# Reading the interface between a minibinder and FliJ

The starting design is a 78-residue minibinder that lays its first two helices against a mostly helical face of the flagellar protein FliJ from Robiginitomaculum sp.

Target sequence: MKDVLHILELLKRQAEAALALRTKRKVDALAYIEQIKVNIIEMGQQQAGRLDGHIYEQWCNHQRFAMAQIQESLPVLDEDIRTFFTKLEIVQAKVTAAEALAAKQHREAVLKAEGVEEDAMLELSLLRRAAQY

Starting binder: DKELKKAIGEGWTSIMDKIAKKAKKLDIDERRKIAQLTHDLLQLLIKFADDDDDDDESVEIIDKVEKTIKAIIKILKR

Backbone model:
Amino acid sequence: MKDVLHILELLKRQAEAALALRTKRKVDALAYIEQIKVNIIEMGQQQAGRLDGHIYEQWCNHQRFAMAQIQESLPVLDEDIRTFFTKLEIVQAKVTAAEALAAKQHREAVLKAEGVEEDAMLELSLLRRAAQY
Amino acid sequence: DKELKKAIGEGWTSIMDKIAKKAKKLDIDERRKIAQLTHDLLQLLIKFADDDDDDDESVEIIDKVEKTIKAIIKILKR
Repeated sequence: MKDVLHILELLKRQAEAALALRTKRKVDALAYIEQIKVNIIEMGQQQAGRLDGHIYEQWCNHQRFAMAQIQESLPVLDEDIRTFFTKLEIVQAKVTAAEALAAKQHREAVLKAEGVEEDAMLELSLLRRAAQY
Repeated sequence: DKELKKAIGEGWTSIMDKIAKKAKKLDIDERRKIAQLTHDLLQLLIKFADDDDDDDESVEIIDKVEKTIKAIIKILKR
């Protein structure tokens, strides 16, 4: 039973790490998208007609292309997150079930030990009474 | 003045085209580095356009532009 719980706990920690990694990737991707939007606005204000219009527009097209590629990856990343979240829920349910079984087995072992001890104490008290006579 | 502006525009278009051709091969860290370098380059071009009176400053800006372009090309060759 302890070996099964150890294995399940390792699997749980692996699932948690995988979910955390994917969640961080999504947070970073969304933050980068917002930074691109801010950069486009700020650079437009800074250049304000000082450069040929195609220079800024080509830069913006590059920025928008990078943003679009990140946006296109988000559904796959969201699916990965959902998959690992489901895996974590399954592992957690198995851990909970294994813990309940281990607790039941422990209670049964304790009750047997207490019964044996009570029987031994009863026998001893009977032997003591007999010896006195 | 106009010839210099045309040369800058053509050089800029050449660099942006090279970046576009390699865009699908770049990982997110490389894209971030190139995005920062193109941002820096654009700011240098704005400064160059604003301050055409000081030859020493113009030479310094051109040196920084060259270094920035070399950094971009280095990433694109990896």

All structures and effects on binding described here come from computation, not experiment.

On binder helix 1, W12 rests against the target's I55, Q58 and W59, while M16, I19 and A23 follow the target's helix toward F65. Helix 2 runs back the other way, from binder R31 at target Q69, past target W59, M43 and L51, to a salt bridge between binder D50 and target R50. Every substitution is in the binder, and each variant is built on and compared with the current lead, at first the starting design.

## The two ends of the interface

Do I19N, Q43N and I46H together reduce affinity? Yes, predicted affinity falls sharply. In the lead, binder I19 lies against target H62, binder Q43 against target M43 and Q46, and binder I46 against target Q46, Q47 and L51. The variant cannot be placed reliably, so its contacts are unknown. Trading two hydrophobic side chains for polar ones is a plausible cause.

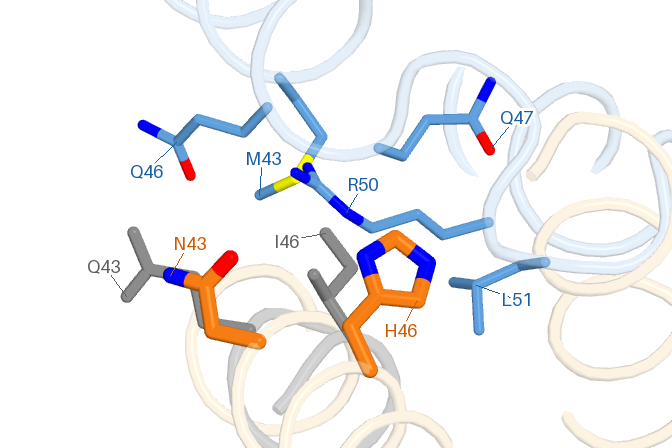
Q43N and I46H, laid onto the earlier pose near target M43, Q46, Q47, R50 and L51, with old side chains gray, new ones orange and target residues blue. Dashes in these pictures mark polar contacts in a single prediction; the discussion ignores those that don't recur across predictions.

Is the pair A23Q and R32V favourable or unfavourable for binding? Favourable, by prediction, and it becomes the current lead. Glutamine keeps alanine's contact with target F65 and reaches far enough to hydrogen-bond to target H62. Valine keeps arginine's contact with target Y32 and adds target I70, a natural partner for a compact hydrophobic group. The backbone of binder A35 also bonds to target Q63, while binder T13 and Q43 each lose a hydrogen bond. Either substitution could supply the gain.

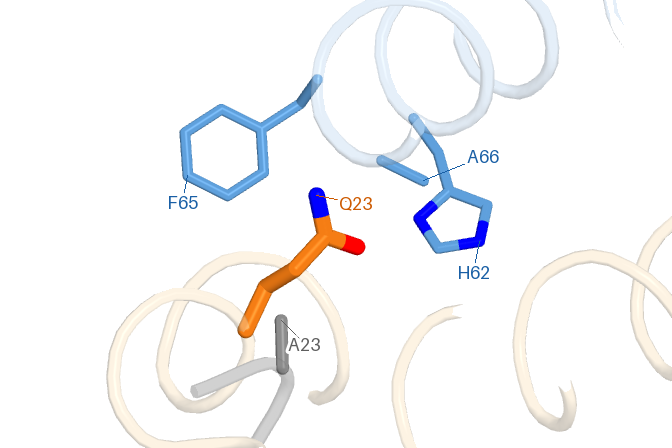
A23Q beside target H62, F65 and A66.

If I19K, R31K and I34G were the only differences, would binding stay the same? No, it is expected to weaken. Lysine at 31 preserves arginine's contacts with target Q69, but positions 19 and 34 lose their light touch on target H62. The binder shifts, and its W12 and Q23 each lose a hydrogen bond. Glycine may also loosen helix 2.

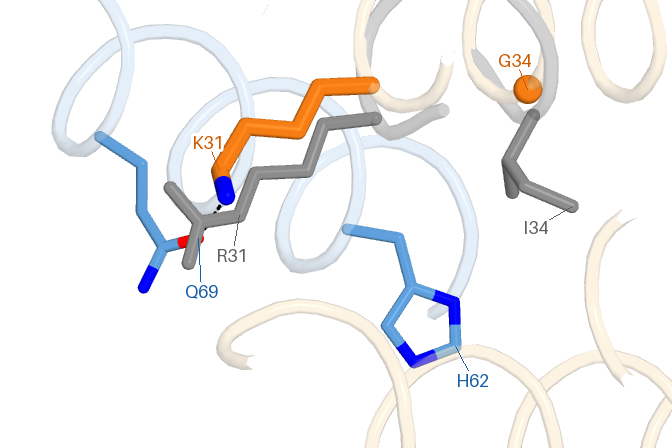
R31K and I34G with target H62 and Q69.

What does S58G do to affinity? Nothing meaningful in the model, so the lead stays. This position is on binder helix 3, and neither serine nor glycine makes lasting contact with the target. Binder T38 loses a contact with target H62, apparently at little cost.

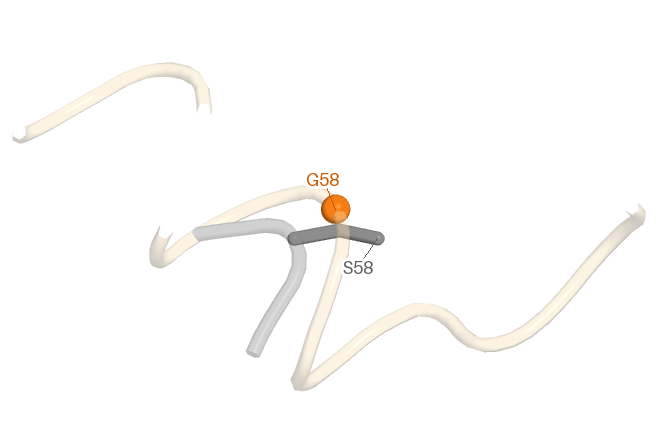
S58G, with no target residue near enough to draw.

## Around the target's M43 and W59

Is H39T an upgrade? Yes, a predicted upgrade, and it becomes the lead. Histidine, midway along binder helix 2, lay against target N39, M43 and W59. Threonine gives up the first, keeps the other two and adds a hydrogen bond to W59. A small side chain offering both a methyl and a hydroxyl probably suits the tryptophan, whose ring is hydrophobic but carries an NH. The gain comes even though binder Q23 loses its bond to target H62.

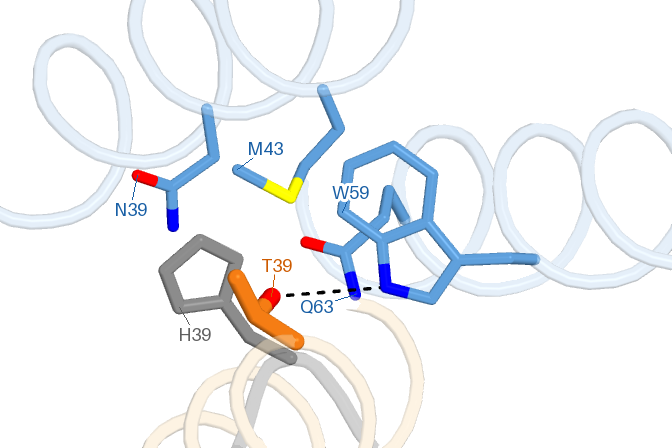
H39T among target N39, M43, W59 and Q63.

Do Q43D and I46W reduce affinity? Yes, drastically, according to the prediction. Binder Q43 had covered target M43, and binder I46 had nestled against target Q46, Q47 and L51; now no dependable binding arrangement emerges. Aspartate may put charge too near the methionine, or tryptophan may be too bulky for the isoleucine's space.

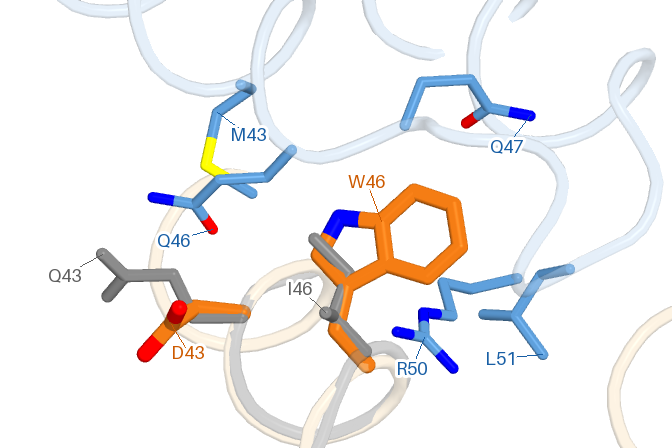
Q43D and I46W near target M43, Q46, Q47, R50 and L51.

Does R31M with L45K help or hinder binding? Neither; the computed effect looks neutral, and the lead is unchanged. Arginine touched only target Q69, whereas methionine also reaches target F65 and A66. Lysine keeps leucine's contact with target L51, presumably through the hydrocarbon part of its side chain. Binder Q23 regains its hydrogen bond and binder W12 loses one, so gains and costs may cancel.

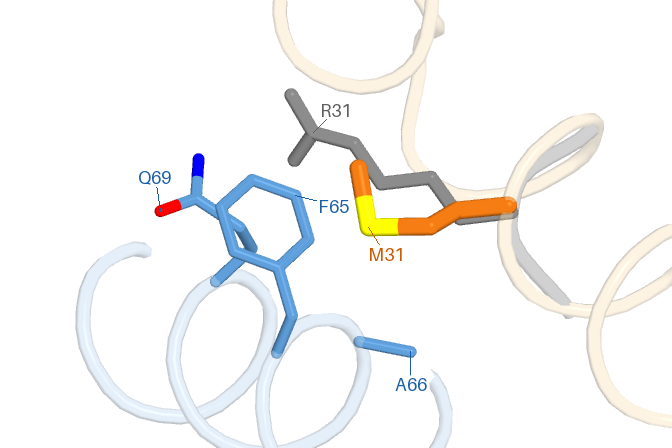
R31M against target F65, A66 and Q69.

With T13R, T38S and I46K, would binding remain the same? No, it is predicted to be far weaker. In the lead, binder T13 grazes target H54 and Q58, binder T38 hydrogen-bonds to target Q63, and binder I46 sits on its usual patch. The variant's placement is too uncertain to read. Position 46 is a suspect, having changed in all three large losses so far, though never alone.

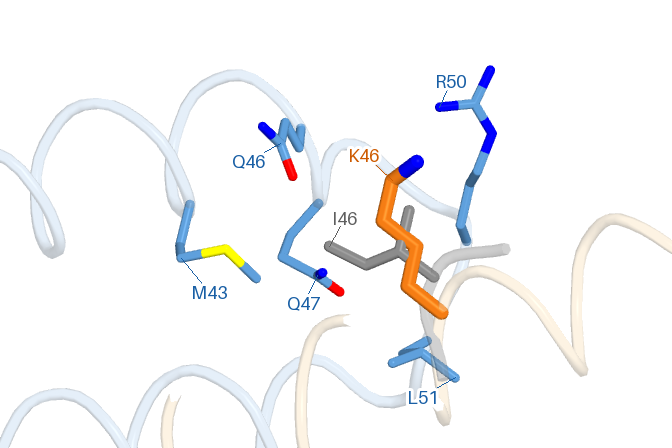
I46K near target M43, Q46, Q47, R50 and L51.

What do W12A and K24P do to affinity? They lower it in the model. Binder W12 covered target I55 and W59 and hydrogen-bonded to target Q58 and the I55 backbone; alanine does none of this. Proline only brushes target F65, where lysine had lain, and may distort helix 1. Binder M16 and D17 pick up target W59 and Q58 respectively, apparently without making up the loss.

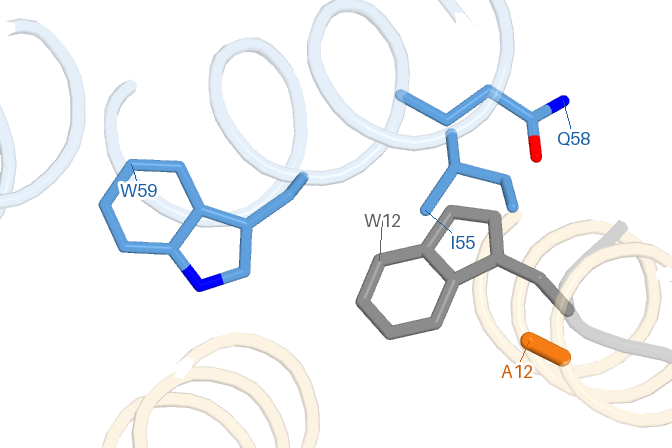
W12A beside target I55, Q58 and W59.

## Along helix 2, toward the target's R50 and L51

Is the combination of I28V, T39V and D50K an upgrade? No, it is a large predicted downgrade. Binder position 28 loses its faint contact with target I70 and S73. Valine at 39 resembles threonine in shape but has no hydroxyl: it still touches target W59 and picks up target N39, while the hydrogen bond and the contact with target M43 disappear. Lysine at 50 replaces a salt bridge with a positive charge beside target R50. The lost bond and the repulsion could both contribute.

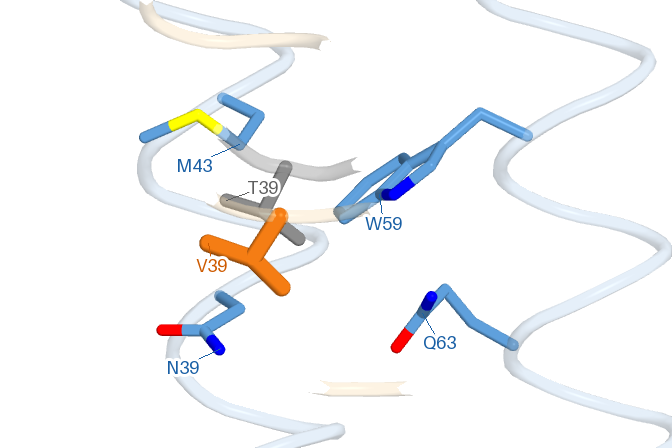
T39V among target N39, M43, W59 and Q63.

Do I19V, T38V and Q43M reduce affinity? Yes, modelled affinity decreases. Valine at 19 still meets target H62, and methionine at 43 still meets target M43. The clearest change is at binder position 38, where valine cannot make threonine's hydrogen bond to target Q63 and only skims target W59 and H62. That may explain the decline, although binder T39 takes up a bond to Q63.

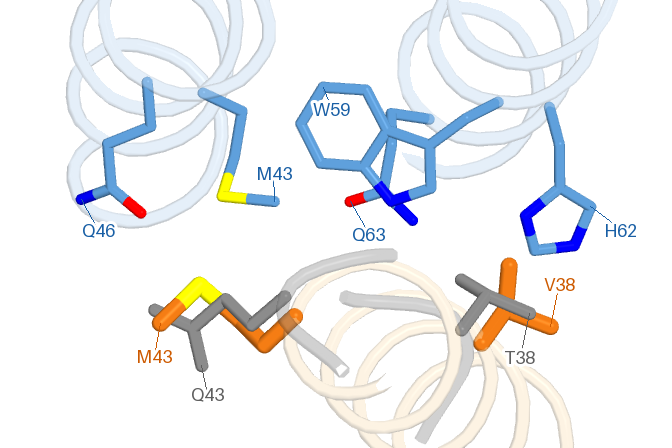
T38V and Q43M with target M43, Q46, W59, H62 and Q63.

Is A49H favourable or unfavourable? Neither, as predicted binding holds steady, and it is not kept. Alanine scarcely reaches target R50 and L51, while histidine lies against R50 and hydrogen-bonds to its backbone. At this edge of the interface, a new bond may do little more than replace one to water.

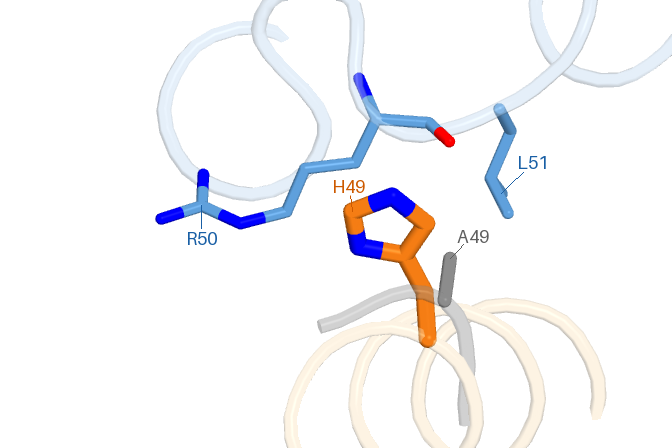
A49H beside target R50 and L51.

If I46K were the only difference, would binding remain the same? No, it is expected to fall steeply. Isoleucine touches target Q46, Q47 and L51, whereas lysine retains only Q46, and binder I19 also loses target H62. This isolates position 46: the patch seems to need a compact hydrophobic group, which a flexible, charged side chain cannot provide. I46K alone could account for the large loss seen when it came with T13R and T38S.

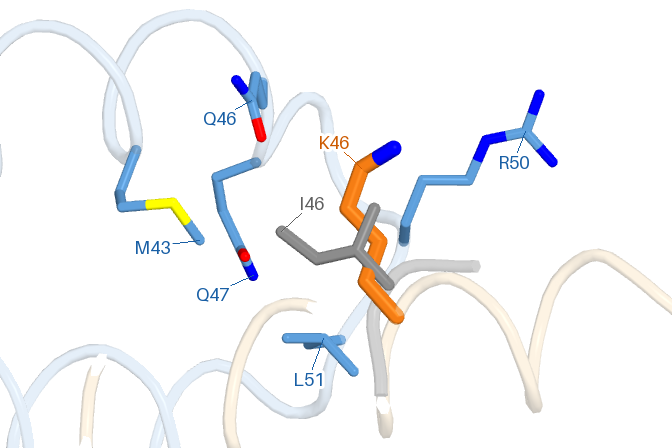
I46K with target M43, Q46, Q47, R50 and L51.

What does Q43N do to affinity on its own? It lowers predicted affinity. Asparagine keeps the amide but is one carbon shorter, and only grazes target M43 and Q46, where glutamine lay firmly on the methionine. Binder M16 and I19 lose contacts too. Reach appears to matter here.

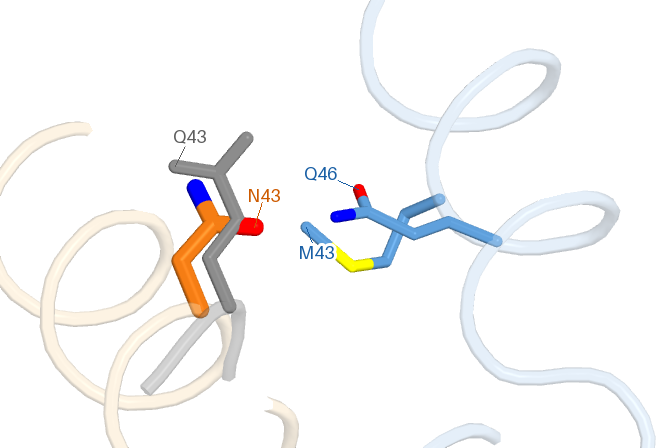
Q43N beside target M43 and Q46.

Is Q23Y with Q43A and I46L an upgrade? No, the model marks a severe downgrade. Tyrosine extends glutamine's contact with target F65 to target H62, A66 and Q69, and leucine keeps all of isoleucine's partners. Alanine, however, hardly reaches target M43, and binder M16 and L45 lose their hold on target Q58 and L51. These contacts do not readily explain so large a drop, and leucine cannot be singled out.

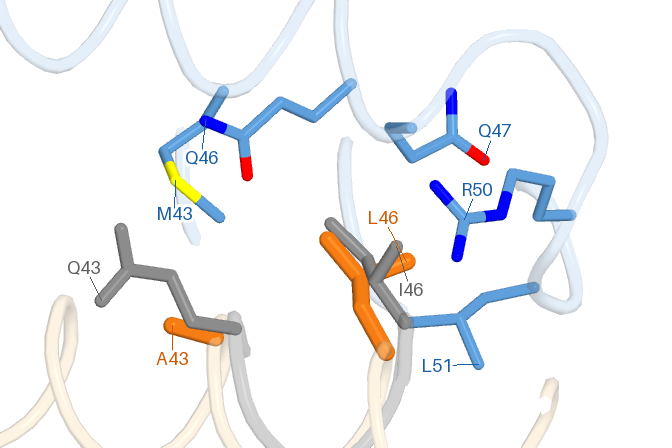
Q43A and I46L near target M43, Q46, Q47, R50 and L51.

## The rim and its neighbours

Do G11M, T13R and R31L reduce affinity? No, predicted affinity increases, and this variant becomes the lead. Binder position 11 has no stable target contact before or after, and position 13 gives up its light touch on target H54 and Q58. Leucine at 31 keeps arginine's contact with target Q69 and adds the ring of target F65. Binder I28 settles against target Q69 and I70, and binder Q23 bonds to target H62 again, while binder W12 loses its bond to the target backbone. Better hydrophobic packing may help, as may a steadier helix 1 without glycine. Methionine at 31 also reached F65, in a neutral variant, so that contact is no guarantee.

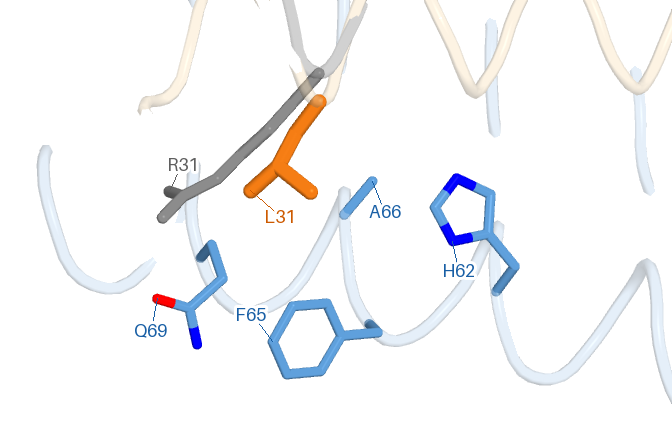
R31L among target H62, F65, A66 and Q69.

Are G9N and A49H favourable together? They look neutral in the prediction, and neither is carried forward. Asparagine hydrogen-bonds to target D52, where glycine had no contact. Histidine again improves on alanine's faint touch by lying against target R50 and bonding to its backbone. As before, extra polar contacts at the rim seem to be worth little.

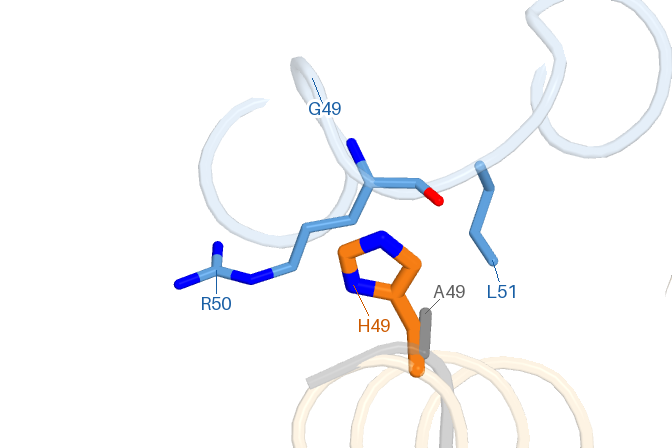
A49H with target G49, R50 and L51.

With T38V and L45E, would binding stay the same? No, computed binding weakens. Valine trades threonine's hydrogen bond to target Q63 for contact with target W59. Glutamate only brushes target L51 and I55, where leucine rested on L51, and its charge is a poor match for both. Binder T39 gains a bond to Q63 but loses target M43. Both variants carrying T38V decline, though neither tests it alone.

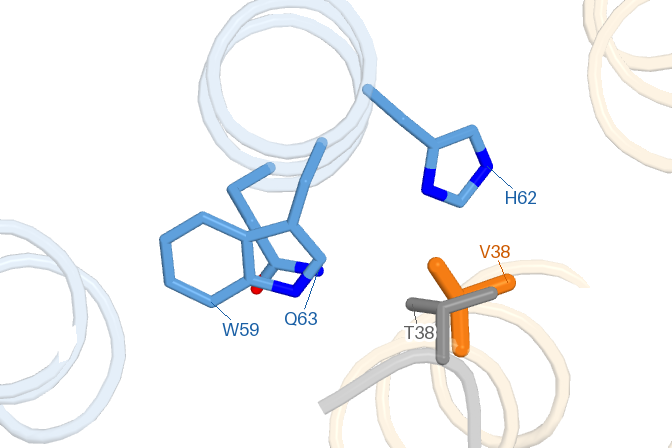
T38V beside target W59, H62 and Q63.

What do I19V, Q43H and D50A do to affinity? Nothing appreciable is predicted, so the lead stands. Valine keeps isoleucine's contact with target H62. Histidine covers target M43, as glutamine did, and adds a hydrogen bond to target Q46. Alanine gives up the salt bridge to target R50, so that bridge is either dispensable or offset by the other changes.

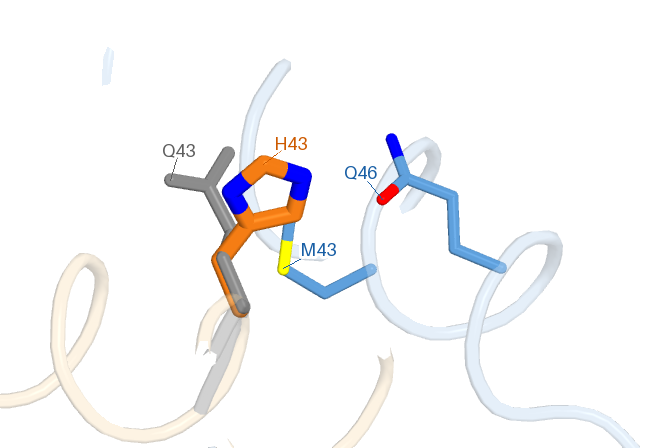
Q43H beside target M43 and Q46.

## The whole interface

The best design carries G11M, T13R, A23Q, R31L, R32V and H39T. It is predicted to bind far better than the starting design, and its interface is modelled with confidence.

Final binder: DKELKKAIGEMWRSIMDKIAKKQKKLDIDELVKIAQLTTDLLQLLIKFADDDDDDDESVEIIDKVEKTIKAIIKILKR

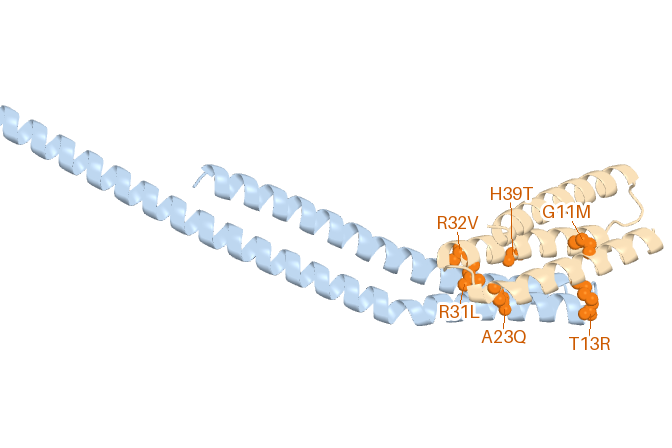
The final complex, with the target pale blue, the binder pale orange and side chains that differ from the start as orange spheres.

So what does this target want? The clearest predicted preferences lie on binder helix 2: isoleucine at 46 against target Q46, Q47 and L51; threonine at 39, packing on target M43 and hydrogen-bonding to target W59; and a side chain at 43 that reaches target M43, such as glutamine or perhaps histidine.

On evidence from combined substitutions, the predictions also favour binder W12 over target I55 and W59, binder T38 bonded to target Q63, and binder Q23 beside target H62 and F65. Hydrophobic side chains at binder positions 31 and 32, in place of arginines, appear to suit the stretch around target F65, Q69, I70 and Y32.

The predictions argue against lysine at binder position 46, where every replacement tried was part of a large loss, and against shortening position 43. More tentatively, they discourage positive charge facing target R50, glutamate facing target L51, and new glycines or prolines within the two contacting helices. Extra hydrogen bonds at the rim bring no clear predicted benefit.